Mutational analysis of a minibinder against a Rubrobacteraceae RNA-binding protein

The binder covered a surface of strands and adjoining loops on its target, an RNA-binding protein from Rubrobacteraceae. This surface combined a hydrophobic patch of methionine, valine and phenylalanine with polar residues, including several glutamates. All structures and binding outcomes described here were predicted computationally, and none was measured.

Target sequence, possibly one domain of the protein: MRTMPGEAMLRVGNVRDEAAMESVRDALDRLGVNYEHVRSEPDDDRFPQTAFFYVPDDSAGDVERALAGLSGEHGFDAEVL

Starting binder, 84 residues: SRSLEEILEEYSKKYPELRPVMEEFKKRAFSSERELDFNELYKLFEEIAEKYGVKIKEEMKEDIRTYIMAVMRDAHNLRKALNQ

Predicted structure:
């Protein structure tokens, strides 16, 4: 079961508005990670919200560092579960 | 990364009434023949909570979502590995 790269789950809490969500996606895009937004609400355009993404497990550290740098600016809380 | 067992233990201590619900939820999610999406898993969680007579309080909901996502992650990775 461990012969393939797995995915980690990124949780971003308190995403206050569309600009904050865009900053998260932009940071992931700049890292070049293959991510997938996981729907967790029927109305995914409501804010504030907690957002979830699959990210490659071997990128978890880079993802956490990049989002920690943005969390002060946008007020969200990021953690790779 | 946090293991599913670590998250289960943390939330079981925070909400002791949820422990039987979370245990059964994990078992049923991993026993499913197909991969369930978040909405299906949240409904399943609610059904199991009702079975045990446990009311889902507003204060629990973000932690329940996080737990469900950790289960989704592990079920997703298992299926991905088996499809190799």
């Amino acid at each position: 079961m461990r012969t393939m790269p797995g995915e980690a789950m990124l949780r971003v809490g308190n995403v206050r508005d569309e600009a904050a969500m865009e900053s998260v996606r932009d940071a992931l895009d700049r890292l070049g990670v293959n991510y997938e937004h996981v729907r967790s609400e029927p109305d995914d355009d409501r804010f504030p919200q907690t957002a979830f993404f699959y990210v490659p497990d071997d990128s978890a550290g880079d993802v956490e560092r990049a989002l920690a740098g943005l969390s002060g600016e946008h007020g969200f809380d990021a953690e790779v579960l | 990364s946090r293991s599913l067992e670590e998250i289960l233990e943390e939330y079981s201590k925070k909400y002791p009434e949820l422990r039987p619900v979370m245990e059964e939820f994990k078992k049923r999610a991993f026993s499913s023949e197909r991969e369930l999406d978040f909405n299906e898993l949240y409904k399943l969680f609610e059904e199991i909570a009702e079975k045990y007579g446990v009311k889902i309080k507003e204060e629990m909901k973000e932690d329940i979502r996080t737990y469900i996502m950790a289960v989704m992650r592990d079920a997703h990775n298992l299926r991905k590995a088996l499809n190799q």

Most starting contacts came from the binder's fourth helix, through Glu62, Arg65, Thr66, Met69, Arg73, His76 and Asn77. Phe38 in the third helix and residues at both chain ends supplied the rest. Each candidate was made from, and compared with, the best design so far. All mutations were in the binder.

(1) Arg2 to His with Tyr11 to Leu was predicted to bind more loosely than the starting design. In the N-terminal loop, His2 replaced a salt bridge to target Glu79 with a hydrogen bond, and neighboring Ser1 lost its hydrogen bond to the backbone of target Leu81. In the first helix, Leu11 gave up a marginal contact with target Arg11. Neither mutation was tested alone.

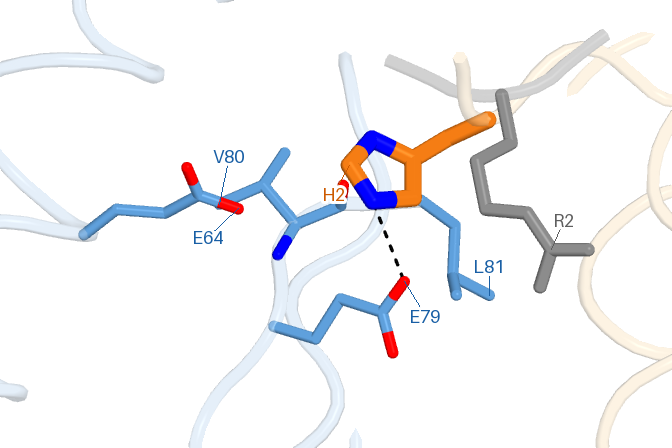
Arg2 to His near target Glu79 and Leu81, with the old side chain gray, the new one orange and target residues blue. Here and below, any dashes link polar atoms that lie close in one sampled model; the text goes by what most predictions agree on, which may be fewer bonds.

(2) Introducing Arg2 to Asn and Leu78 to Trp brought a decline in predicted binding. Asn2 only grazed target Glu79 and Leu81, while position 78 in the fourth helix had no steady target contact before or after. The lost salt bridge was a plausible cause, although an effect of Trp78 could not be excluded.

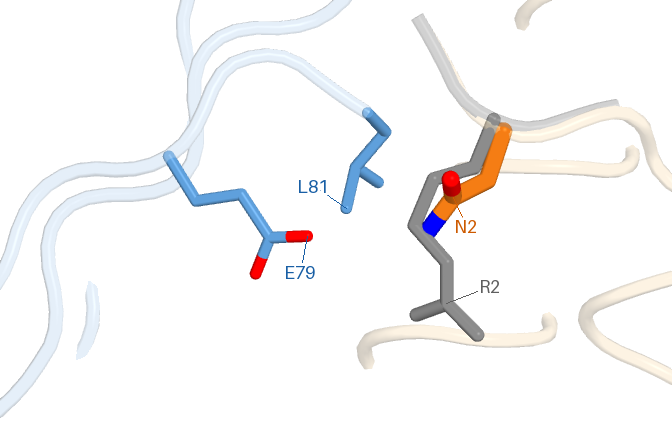
Arg2 to Asn beside target Glu79 and Leu81.

(3) Asn77 to Val gave a far worse predicted binder. Asn77 had hydrogen-bonded to the backbone of target Glu7, which a valine side chain cannot do. The candidate could not be placed reliably on the target, so this explanation remained an inference.

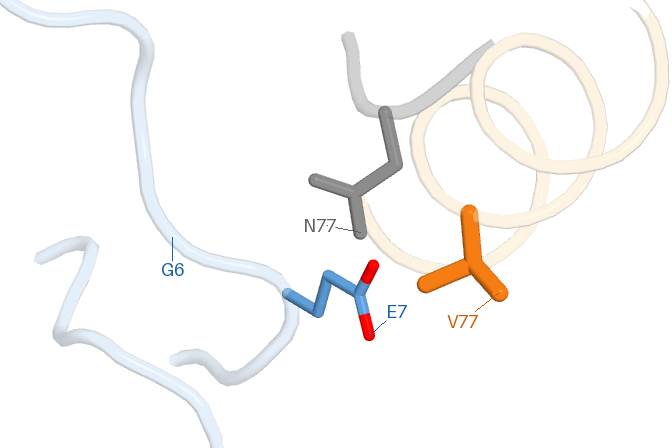
Asn77 to Val beside target Gly6 and Glu7.

(4) Arg2 to Tyr with Glu62 to Arg was modeled as far looser than the best design so far. Arg2 had paired with target Glu79, and Glu62 had hydrogen-bonded to target Thr50. Removing one charge or reversing the other might have been responsible, but no dependable complex emerged to distinguish them.

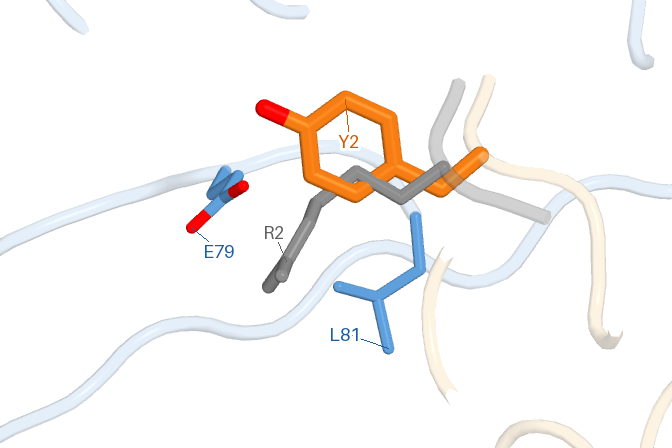
Arg2 to Tyr beside target Glu79 and Leu81.

(5) Introducing Arg73 to His lowered predicted binding. Arg73 had lain against target Ala8 and Met9 and hydrogen-bonded to the backbone of target Leu81. Histidine probably lacked the reach to do both, although its placement was uncertain.

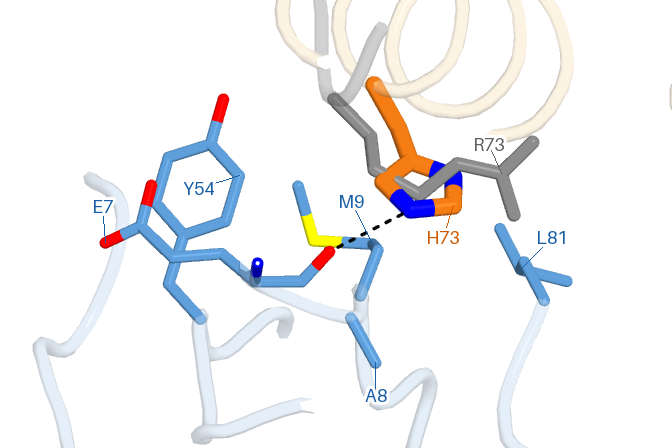
Arg73 to His among target Ala8, Met9 and Leu81.

(6) Phe38 to Tyr with Met69 to Glu made a far worse binder in the predictions. Phe38 had rested on target Ser40, and Met69 on target Met9, Val38, Ser40 and Phe52. The new contacts could not be assigned, but burying a charge in this largely hydrophobic patch was the likelier problem.

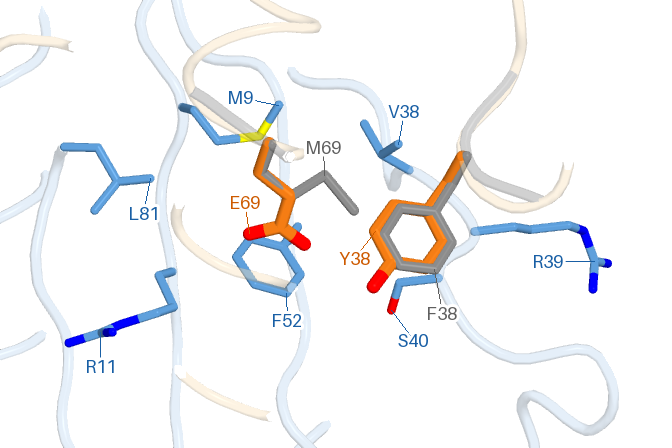
Met69 to Glu and Phe38 to Tyr, overlaid on the earlier design's pose, near target Met9, Val38, Ser40 and Phe52.

(7) Arg2 to Lys with Arg65 to Glu was computed to bind more loosely. Lys2 kept the positive charge but not the salt bridge to target Glu79. Glu65 only brushed target Phe52, losing arginine's salt bridge to target Glu41 and hydrogen bonds to target Ser40 and the Thr50 backbone. Repulsion from Glu41 may have contributed.

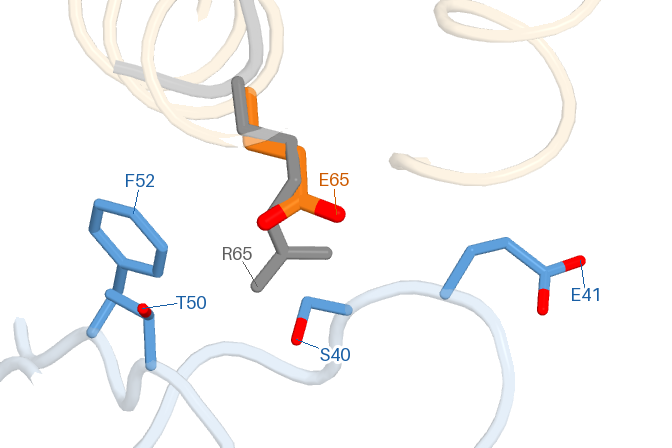
Arg65 to Glu among target Ser40, Glu41, Thr50 and Phe52.

(8) Introducing Met69 to Asn weakened predicted binding. Asn69 still touched target Met9 and Phe52 but no longer reached Val38 or Ser40. Binder Met72 gained contact with target Val38, which apparently did not compensate for a shorter, polar residue on the hydrophobic patch.

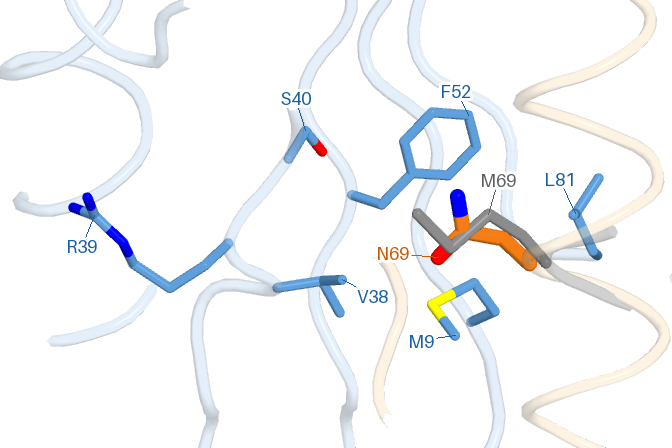
Met69 to Asn among target Met9, Val38, Ser40 and Phe52.

(9) Met72 to Val with Arg73 to Phe yielded a far worse predicted binder. Met72 had only skimmed target Val38 and Tyr54, whereas Arg73 had made a hydrogen bond to target Leu81 that phenylalanine cannot supply. That loss was a reasonable suspect, though the binding geometry was unresolved and the mutations were not separated.

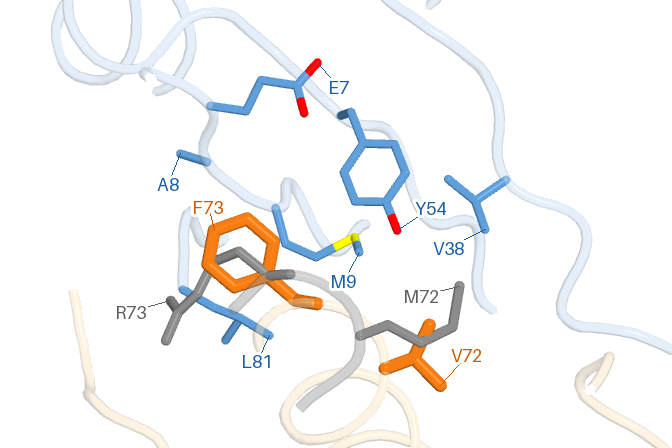
Arg73 to Phe and Met72 to Val near target Met9, Val38, Tyr54 and Leu81.

(10) His76 to Trp was predicted to be looser than the best design so far. His76 had contacted target Tyr54 and hydrogen-bonded to target Glu7. A bulky, mostly nonpolar ring may have suited this acidic edge poorly, but the modeled complex was too uncertain to show it.

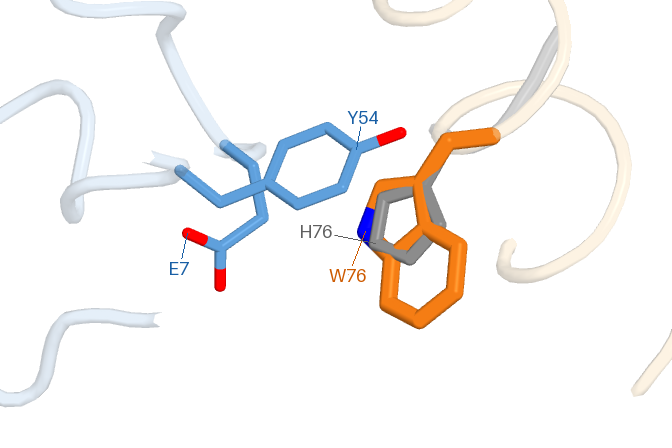
His76 to Trp beside target Glu7 and Tyr54.

(11) Introducing Arg2 to Trp and Met69 to Arg caused a large decline in predicted binding. No reliable arrangement of the two proteins was found. Tryptophan could not preserve the salt bridge to target Glu79, and Arg69 would have brought a charge onto the hydrophobic patch, so either could have contributed.

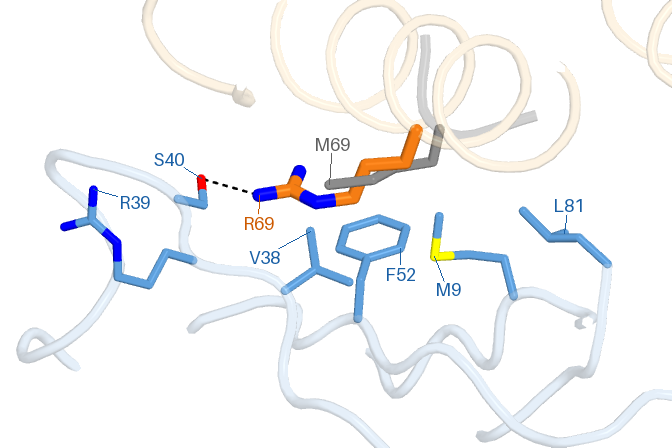
Met69 to Arg among target Met9, Val38, Ser40 and Phe52.

(12) Asn77 to Lys with Lys80 to His gave a worse predicted binder. Lys77 lay against target Glu7 without the backbone hydrogen bond, while position 80, further along the helix, stayed in marginal contact with target Met4, Pro5 and Glu7. Together with candidate 3, this suggested that the hydrogen bond from Asn77 mattered.

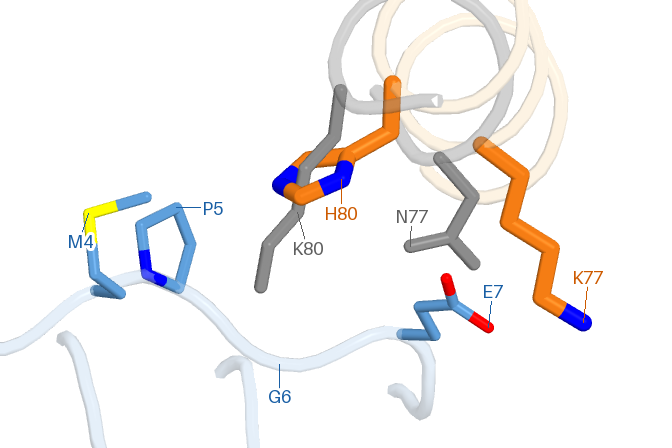
Asn77 to Lys and Lys80 to His near target Met4, Pro5, Gly6 and Glu7.

(13) Met69 to Phe was modeled as binding more loosely. Phe69 touched the same target residues as methionine, so the contacts did not explain the result. A flexible side chain may simply have fitted the patch better than a rigid ring.

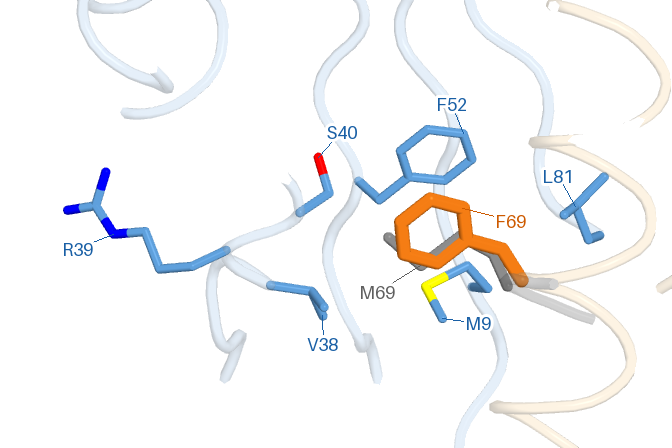
Met69 to Phe among target Met9, Val38, Ser40 and Phe52.

(14) Introducing Leu82 to Ile produced no appreciable shift in predicted binding. Neither side chain, late in the fourth helix, made steady contact with the target. The mutation was not carried forward.

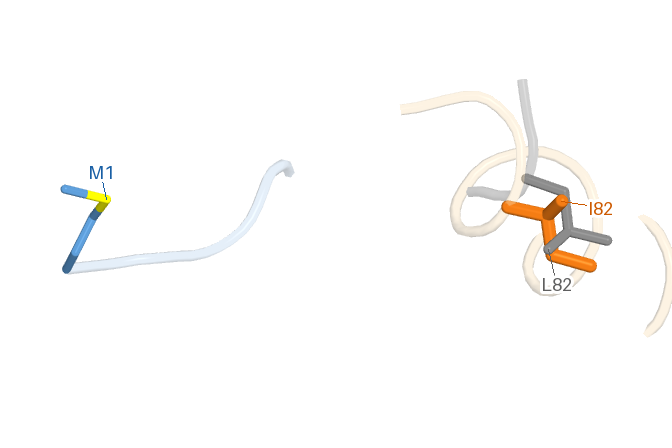
Leu82 to Ile with target Met1.

(15) Tyr11 to Ile with Thr66 to Asn left predicted binding about the same. Asn66 kept the hydrogen bond to target Arg11 but lost threonine's packing against target Arg11 and Leu81, and Ile11 made no steady contact. Binder Glu62 lost its hydrogen bond to target Thr50, while Arg65 and Asn77 gained packing against target Phe52 and Glu7, respectively. These changes may have balanced out, and the starting design remained the best design so far.

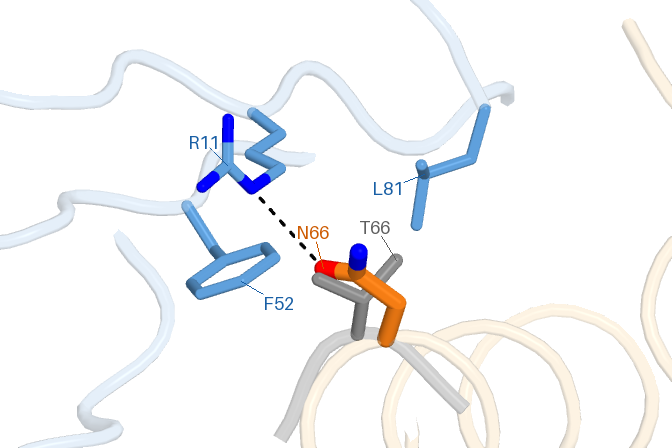
Thr66 to Asn near target Arg11, Phe52 and Leu81.

(16) Phe38 to Tyr with Arg65 to Gln was predicted to bind more tightly, and both mutations were carried forward. Tyr38 rested on target Ser40 as phenylalanine had. Gln65 kept the hydrogen bond to Ser40 and gained packing against target Phe52, while giving up the links to target Glu41 and Thr50. The Glu41 salt bridge thus appeared dispensable, although neither mutation could be credited alone.

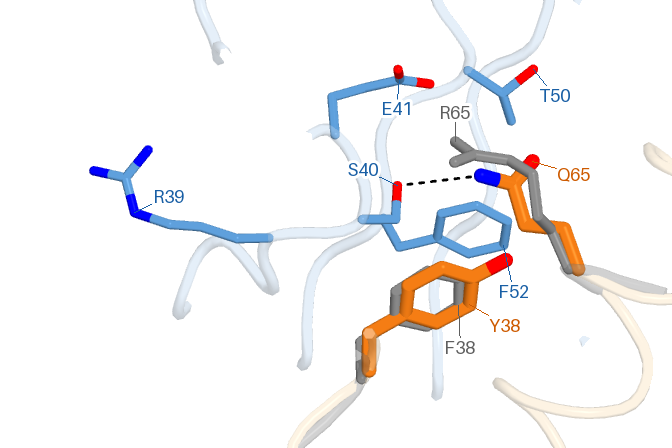
Arg65 to Gln and Phe38 to Tyr near target Ser40, Glu41, Thr50 and Phe52.

(17) Introducing His76 to Arg into candidate 16 improved predicted binding, and the mutation was kept. His76 had lain against target Glu7 and Tyr54. Arg76 retained the Tyr54 contact and formed salt bridges with target Glu7 and Glu36, suggesting that a long, positive side chain suited this acidic edge. Elsewhere, binder Ser1 gained packing against target Val80 and Leu81 as Arg2 lost its contacts with Leu81.

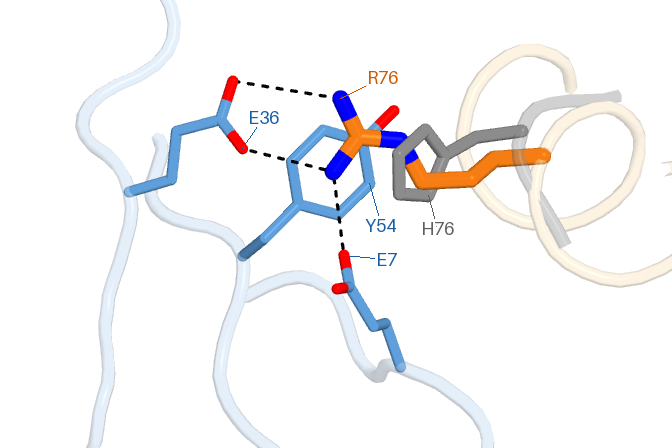
His76 to Arg among target Glu7, Glu36 and Tyr54.

Candidate 17 was the best design overall. It carried Phe38 to Tyr, Arg65 to Gln and His76 to Arg, had a confidently modeled interface, and was predicted to bind far better than the starting design.

Final sequence: SRSLEEILEEYSKKYPELRPVMEEFKKRAFSSERELDYNELYKLFEEIAEKYGVKIKEEMKEDIQTYIMAVMRDARNLRKALNQ

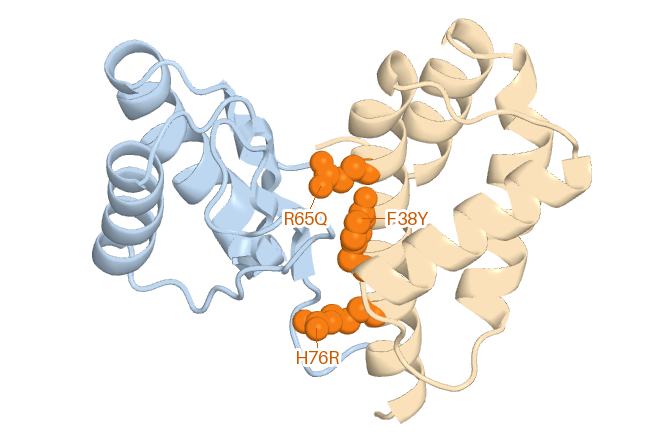
The final complex, with the target pale blue, the binder pale orange and side chains that differ from the start as orange spheres.

The predictions favored a binder whose fourth helix matched both the hydrophobic patch and its polar surroundings. Methionine was preferred at position 69, against target Met9, Val38 and Phe52. Arg73 and Asn77 supplied hydrogen bonds to the target backbone, and position 66 supplied one to target Arg11 as either threonine or asparagine. Position 76 favored arginine, which reached target Glu7 and Glu36, and neutral Gln65 combined with Tyr38 suited the area around target Ser40. Arg2 appeared worth retaining opposite target Glu79, although it was never mutated alone. The predictions argued against charged, short polar or aromatic residues at 69, rings at 73, tryptophan at 76, loss of the backbone hydrogen bond at 77 and, less certainly, an acid at 65 or arginine at 62.